The starting design is an 80-residue minibinder that lays its second and third helices against a Roadblock/LAMTOR2 domain-containing protein from the Terrabacteria group.

Target sequence: MSIQELLEQLAGDEGVKAVALVGEDGFVIESVSKEGAADLDFVGGAATSAMASSRALADHLKKGEVEEVMVEFDEGPMLLEPIQASGTTYSLVLLLAGAQNLGRVRFQLKKVRARLQEALA

Starting binder sequence: MKPPERVEEIIEELLSLAEKLRNKGKEPDSALAFIFADQFNMILAKLKKEDDEEKAEKLLERSEKLFEKYKKYFEEKLKQ

Computed backbone of the complex, before any changes:
Amino acid sequence: MSIQELLEQLAGDEGVKAVALVGEDGFVIESVSKEGAADLDFVGGAATSAMASSRALADHLKKGEVEEVMVEFDEGPMLLEPIQASGTTYSLVLLLAGAQNLGRVRFQLKKVRARLQEALA
Amino acid sequence: MKPPERVEEIIEELLSLAEKLRNKGKEPDSALAFIFADQFNMILAKLKKEDDEEKAEKLLERSEKLFEKYKKYFEEKLKQ
Repeated sequence: MSIQELLEQLAGDEGVKAVALVGEDGFVIESVSKEGAADLDFVGGAATSAMASSRALADHLKKGEVEEVMVEFDEGPMLLEPIQASGTTYSLVLLLAGAQNLGRVRFQLKKVRARLQEALA
Repeated sequence: MKPPERVEEIIEELLSLAEKLRNKGKEPDSALAFIFADQFNMILAKLKKEDDEEKAEKLLERSEKLFEKYKKYFEEKLKQ
């Protein structure tokens, strides 16, 4: 499956408002948005900064690898998950409608992660 | 102007915006402008390694579009 198709699969969940795959340089590689996507480019730079800071903190605290960064907004959470492929760490960004969607979305992410890594290789 | 030199100008402009925002007491927006300047430092490093002129120009085009989005946001914040 293509990267776009995999992101569309994630966005197929009603609880997912938007999905973006972001490179280490903050550029959005692919995105799917249900409510107008102009802000996804804006989010990329901030998302990669949040991921980089979290990884630096994990290293300082000797806690190993970052598995997920969650920012909980009043209007729903944002999830950032690292996708490692070919020596590069990408950030998968998901905007969710609410925290009640976390369990199902995280289950879908476990299934999609390996396919994204293969598509990025 | 060459693509790396243009991105260096973008970085300086973002740093200038960060200072203006801080001077107006808009600390969260100032911090964000610094974050975006750092993002452009990574883009600069990528441009300096790029041997293909066409690819370098396309990366610059993407960088300019992104900068326009950032600049518009910060200039609007400076008016508030």

All structures and binding outcomes here come from computation, and none has been measured.

The binder covers two neighboring patches. One is a target loop running from E24 to F27. Binder Q39 hydrogen-bonds to the backbone of target D25, binder K46 forms a salt bridge with the same aspartate, and binder I43, L59, R62 and L66 gather around the ring of target F27. The other patch is a target helix carrying D41, F42 and G45. Binder L32, F36, Y70 and Y73 surround target F42, with F36 also reaching G45, while binder L66 touches target D41 and binder K69 pairs with its charge.

Each mutant is built from, and compared with, the best design so far, called the reference. Mutations always refer to the binder.

## Mutant 1: L59Y

L59Y, in helix 3, scores below the starting design. The leucine rests against target F27, and tyrosine replaces it with a longer, rigid ring bearing a hydroxyl. The mutant has no reliable placement on the target, so its contacts cannot explain the result. The ring may fit poorly among the neighbors it has in this design.

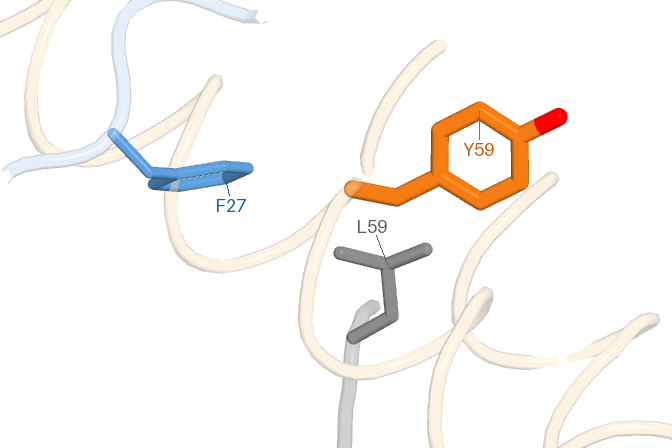
L59Y beside target F27, with the mutant laid onto the earlier design's pose; the old side chain is gray, the new one orange and the target's residues blue. Here and below, any dashes link polar atoms that lie close in one sampled model; a bond that most other predictions lack is treated as absent in the text.

## Mutant 2: M42D/R62Y/Y70F

With M42D/R62Y/Y70F, the modelled interface deteriorates. In the reference, binder M42 grazes target E24, R62 lies against target F27, and Y70 meets target F42. The mutations put a negative charge near an acidic loop, exchange a flexible chain for a ring, and remove a hydroxyl. Any of these could matter, and the docking is too uncertain to separate them.

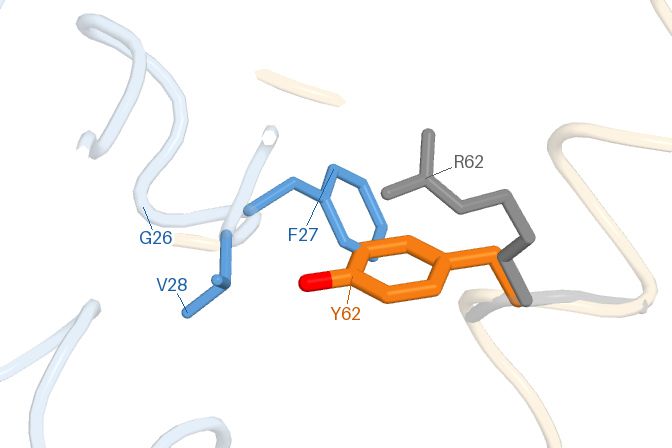
R62Y near target G26, F27 and V28, with the mutant laid onto the earlier design's pose.

## Mutant 3: Q39K

Q39K, in helix 2, is computed to be unfavorable. The glutamine sits against target D25 and hydrogen-bonds to its backbone; with lysine, no dependable binding mode emerges. A positive charge might seem suited to an acidic loop, but this position probably needs the reach and hydrogen-bonding geometry of the amide.

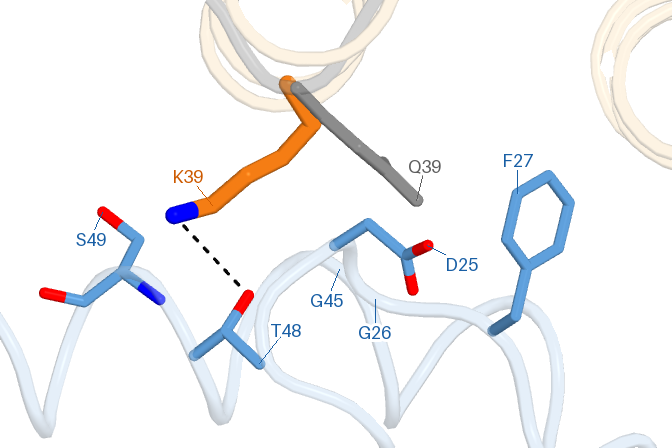
Q39K with target D25, G26, F27, G45, T48 and S49.

## Mutant 4: F36S/M42L/L59F

F36S/M42L/L59F ranks about level with the reference. Binder F36 covers target F42 and G45, whereas serine only brushes F42. Binder L42 keeps the methionine's faint contact with target E24 and also grazes T48, and binder F59 meets target F27 as leucine does. Binder Q39 gains contact with target G26, including a backbone hydrogen bond. Either the ring at binder position 36 contributes little, or the other changes offset its loss.

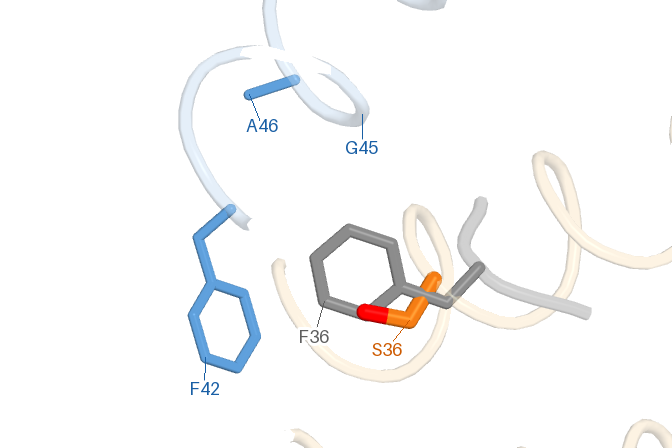
F36S with target F42, G45 and A46.

## Mutant 5: E64N

E64N leaves the modelled interaction essentially unchanged. Neither side chain at this helix 3 position makes steady contact with the target. Elsewhere, binder M42 settles against target E24 and binder K69 gains a salt bridge to target D39, while binder L66 loses touch with target D41. Contacts can evidently shift without any net benefit, and the starting design remains the reference.

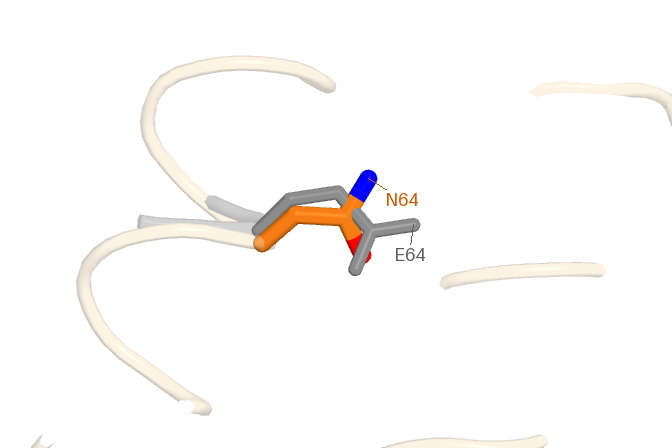
E64N, with no target residue close enough to be drawn.

## Mutant 6: F34K/A45E/R62K

F34K/A45E/R62K scores above the starting design and becomes the reference. Binder positions 34 and 45, in helix 2, have no steady target contact before or after. At binder position 62, lysine lies against target F27 as arginine does, since both offer a hydrocarbon stretch that can cover a ring. The contacts do not explain the gain. Charged side chains may suit positions outside the interface, but no single mutation can be credited.

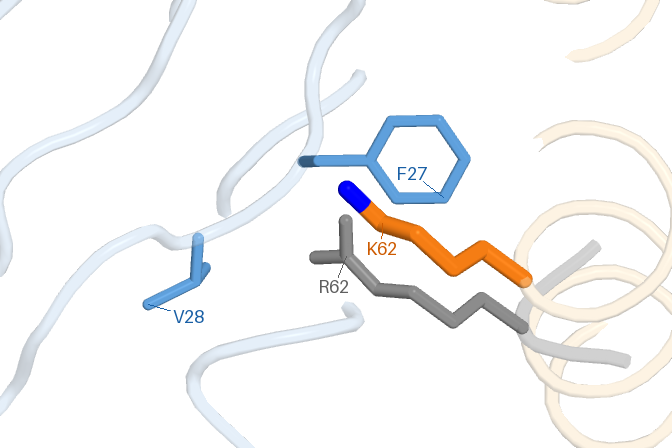
R62K beside target F27 and V28.

## Mutant 7: F36R/Q39D/K46R

F36R/Q39D/K46R ranks far lower. These helix 2 mutations alter binder F36 against target F42 and G45, binder Q39 against target D25 and G26, and the salt bridge from binder K46 to target D25. The mutant cannot be placed with confidence. Aspartate is shorter than glutamine and may be repelled by the acidic loop, though either arginine could also contribute.

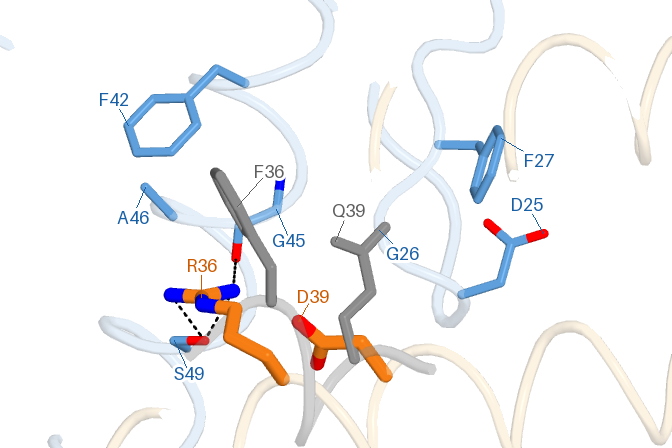
Q39D and F36R with target D25, G26, F27, F42, G45, A46 and S49.

## Mutant 8: M42T

With M42T, in helix 2, the modelled interface improves, and the mutation is carried forward. The methionine leans on target E24, whereas the compact threonine sits against target D25. Binder Y70 gains a hydrogen bond to the backbone of target D41, and binder L32 loses contact with target F42. The shorter, branched side chain may let the binder seat more closely against the loop.

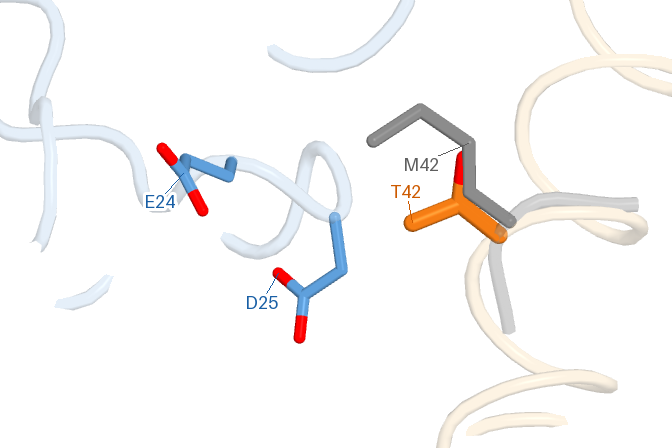
M42T with target E24 and D25.

## Mutant 9: I35L/E45A/K46R

I35L/E45A/K46R scores far below the new reference. Binder I35 only skims target G45, A46 and S49, while leucine rests on S49 and forms a hydrogen bond with it involving the backbone. Binder position 45 stays clear of the target. Binder R46 keeps the salt bridge to target D25 and lies against it, as Q39 now does too. The hydrogen bond from binder Y70 to target D41 disappears, but the contacts hardly account for so large a decline. Added contacts need not mean stronger predicted binding.

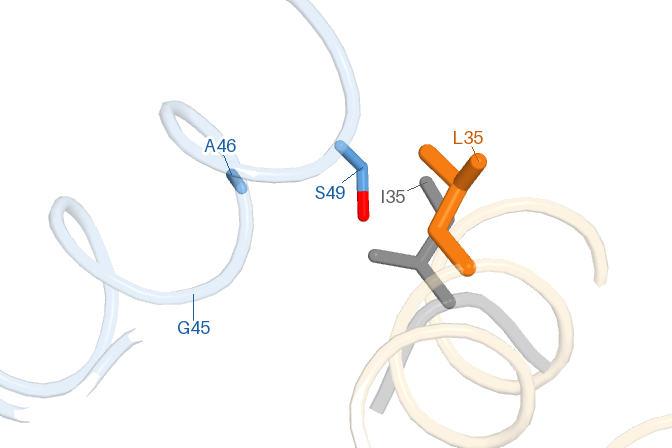
I35L with target G45, A46 and S49.

## Mutant 10: L59M/K69R/Y70H

L59M/K69R/Y70H, all in helix 3, makes the modelled interaction much weaker. Methionine fails to hold the leucine's contact with target F27. Binder R69 keeps the salt bridges to target D39 and D41 but no longer lies against D39 or F42. Binder H70 still meets target F42 but loses the tyrosine's hydrogen bond to the D41 backbone. Binder L32 returns to target F42, yet the losses at both patches plausibly outweigh this.

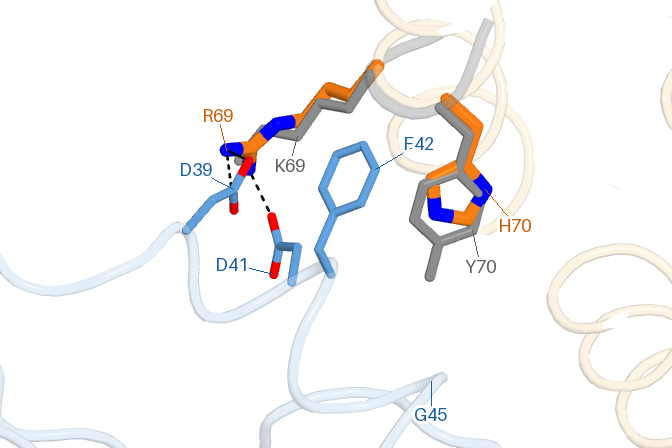
K69R and Y70H with target D39, D41, F42 and G45.

## Mutant 11: F36M/Q39T/I43F

F36M/Q39T/I43F is computed to be strongly unfavorable. The original binder residues meet target F42 and G45, D25 and G26, and F27, respectively, and the mutant has no trustworthy pose. Threonine may be too short to make the glutamine's backbone hydrogen bond, and a ring at binder position 43 may crowd target F27. The effects cannot be separated.

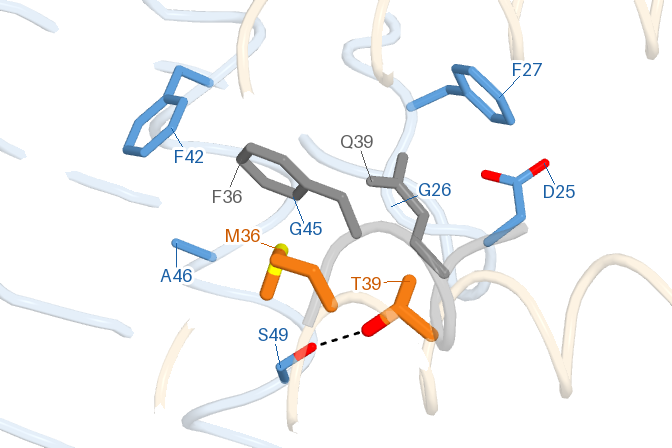
F36M and Q39T with target D25, G26, F27, F42, G45, A46 and S49.

## Mutant 12: F36Q/S63W/K69R

F36Q/S63W/K69R ranks well below the reference, by a wide margin. It puts an amide where binder F36 covers target F42 and G45, a bulky indole where binder S63 just reaches target F27, and arginine where binder K69 engages target D39, D41 and F42. Crowding by the tryptophan is one possibility, but without a settled pose the cause remains open.

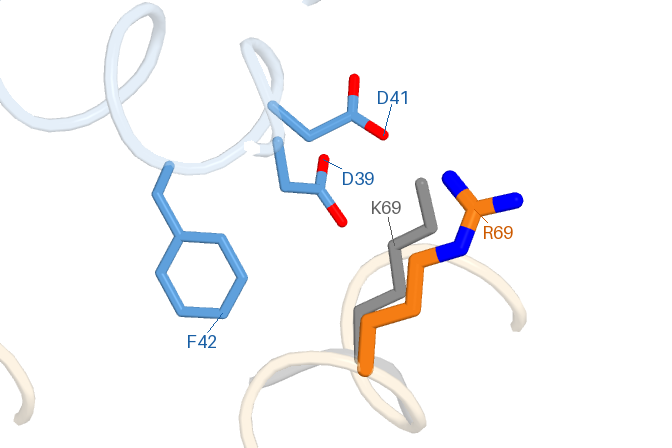
K69R near target D39, D41 and F42, with the mutant laid onto the earlier design's pose.

## Mutant 13: T42N

With T42N, the modelled interface deteriorates sharply. The threonine rests against target D25, while asparagine makes no steady target contact. Binder Q39 also stops lying against target G26, and binder Y70 loses its hydrogen bond to target D41. The two side chains are similar in size, so smallness alone is not enough; threonine's branched shape and methyl group probably matter.

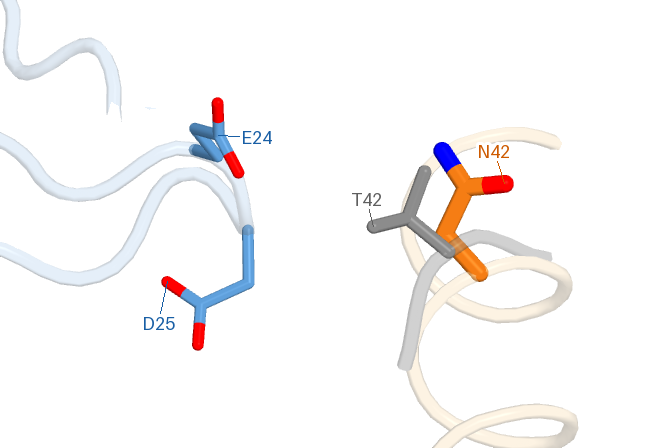
T42N with target E24 and D25.

## Mutant 14: L32N/F36A/Q39L

L32N/F36A/Q39L scores far below the reference, and its position on the target is unresolved. Binder L32 has no steady target contact to lose at this stage, while alanine removes the ring that meets target F42 and G45. Leucine's side chain cannot make the hydrogen bond from binder Q39 to the target D25 backbone. That is a likely cause given the Q39K result, though it is not isolated here.

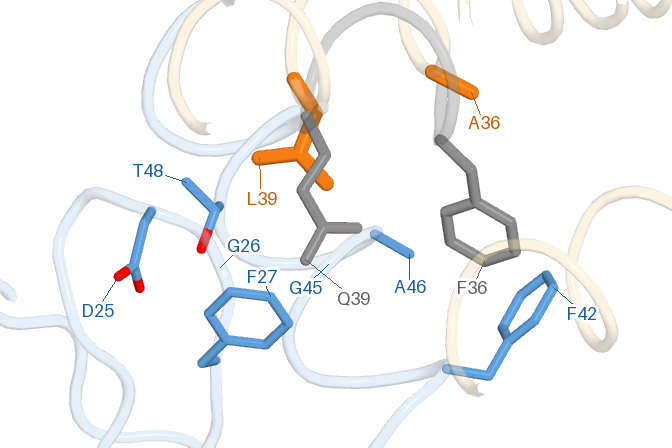
Q39L and F36A with target D25, G26, F27, F42, G45, A46 and T48.

## Mutant 15: F36Y/Q39F/I43H

For F36Y/Q39F/I43H, the modelled interaction gets much weaker. The mutations add a hydroxyl to the ring facing target F42, replace the amide bonded to target D25 with a nonpolar ring, and put a polar imidazole beside target F27. No convincing complex is predicted. Lost hydrogen bonding and crowding along the target loop are both plausible.

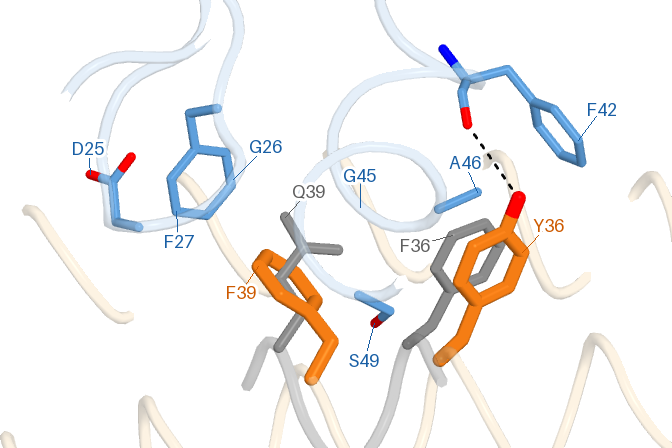
Q39F and F36Y with target D25, G26, F27, F42, G45, A46 and S49.

## Mutant 16: K69H

K69H, in helix 3, ranks lower. Histidine still touches target D39, D41 and F42, and binder L32 regains contact with target F42. However, the lysine's salt bridges to both aspartates give way to a hydrogen bond with D39. Histidine is mostly uncharged at neutral pH, so the result suggests that a positive charge is useful here.

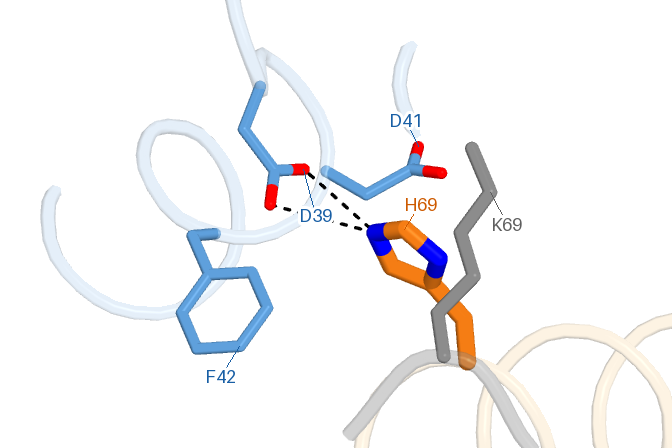
K69H with target D39, D41 and F42.

## Mutant 17: Q39Y

Q39Y is computed to be highly unfavorable. The glutamine hydrogen-bonds to the target D25 backbone and lies against G26, whereas the tyrosine mutant finds no reliable pose. Tyrosine can form hydrogen bonds, but its hydroxyl sits at the end of a long, rigid group. This single mutation strengthens the inference that the loop needs glutamine's particular geometry.

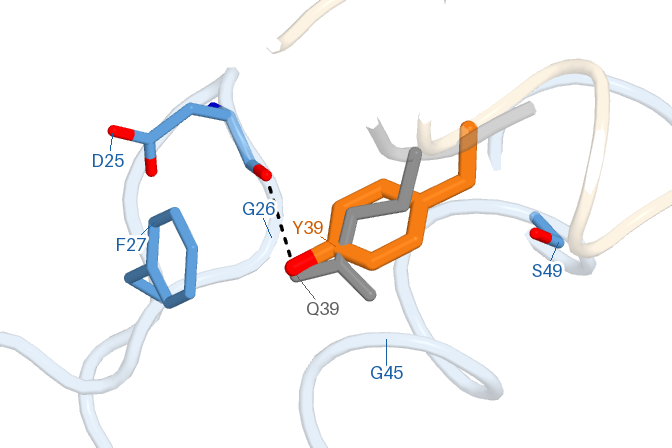
Q39Y with target D25, G26, F27, G45 and S49.

## Mutant 18: F36A/I43V/L59Y

F36A/I43V/L59Y ranks higher and becomes the reference. Alanine gives up the ring's contacts with target F42 and G45, but binder L66 now reaches F42 and binder I35 reaches G45. Binder V43 keeps the contact with target F27. Binder Y59 also meets F27 and extends to target D25, forming a hydrogen bond that leucine cannot. Binder Q39 adds a hydrogen bond to the target G26 backbone. These gains come despite losing the salt bridge from binder K69 to target D39 and the hydrogen bond from binder Y70 to target D41.

L59Y alone scores below the starting design, so its effect appears to depend on its surroundings. The smaller valine may make room for the ring, although that pairing is not isolated and the reference has also changed since then.

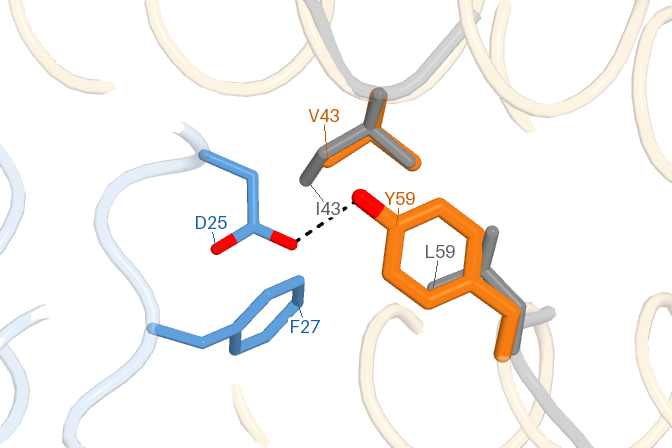
L59Y and I43V with target D25 and F27.

## Mutant 19: L32I/K46R/L66M

L32I/K46R/L66M scores far below the reference. Isoleucine loses binder L32's slight contact with target F42. Binder R46 lies against target D25 and forms salt bridges with both E24 and D25, while binder M66 keeps the leucine's contacts with target F27, D41 and F42. Elsewhere, binder I35 leaves target G45, Q39 loses its hydrogen bond to target G26, and Y70 leaves target F42. These scattered losses suggest a shift in seating that the extra salt bridge does not repay.

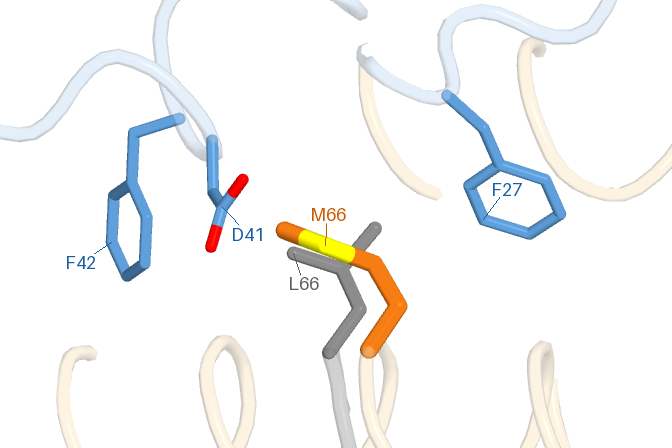
L66M with target F27, D41 and F42.

## The final design

The best design overall is mutant 18, which carries F34K/F36A/M42T/I43V/A45E/L59Y/R62K relative to the start. It ranks far above the starting design, and its interface is predicted with confidence.

Final binder sequence: MKPPERVEEIIEELLSLAEKLRNKGKEPDSALAKIAADQFNTVLEKLKKEDDEEKAEKYLEKSEKLFEKYKKYFEEKLKQ

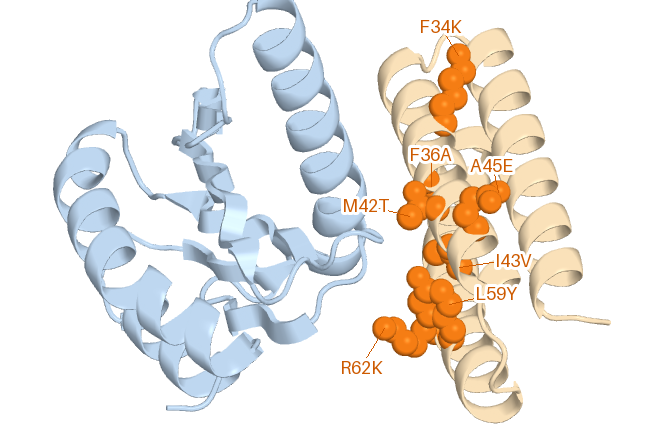
The whole final complex, with the target pale blue, the binder pale orange and the side chains that differ from the start shown as orange spheres.

## What this target wants from a binder

At the target's D25 and G26 loop, the predictions favor precisely placed polar groups: glutamine at binder position 39 for the backbone hydrogen bonds, threonine at 42 against D25, and lysine at 46 for the salt bridge. Around target F27, they favor nonpolar cover from binder V43, Y59, L66 and the stem of K62. The tyrosine also bonds to target D25, but it is favored only in the design that includes V43 and A36.

At the target helix, the predictions favor binder L66, Y70 and Y73 around F42, binder I35 against G45, and a positive lysine at binder position 69 beside D41. An aromatic ring at binder position 36 appears dispensable.

The clearest changes to avoid are replacing binder Q39, which ranks lower in every mutant that does so, and introducing asparagine at binder position 42 or histidine at 69. Arginine at binder position 46 or 69 also warrants caution: it keeps the salt bridges wherever a pose is resolved, yet every mutant containing it ranks far lower, although always alongside other mutations. Overall, the predictions favor fit and hydrogen-bond geometry over added bulk or additional charge pairs.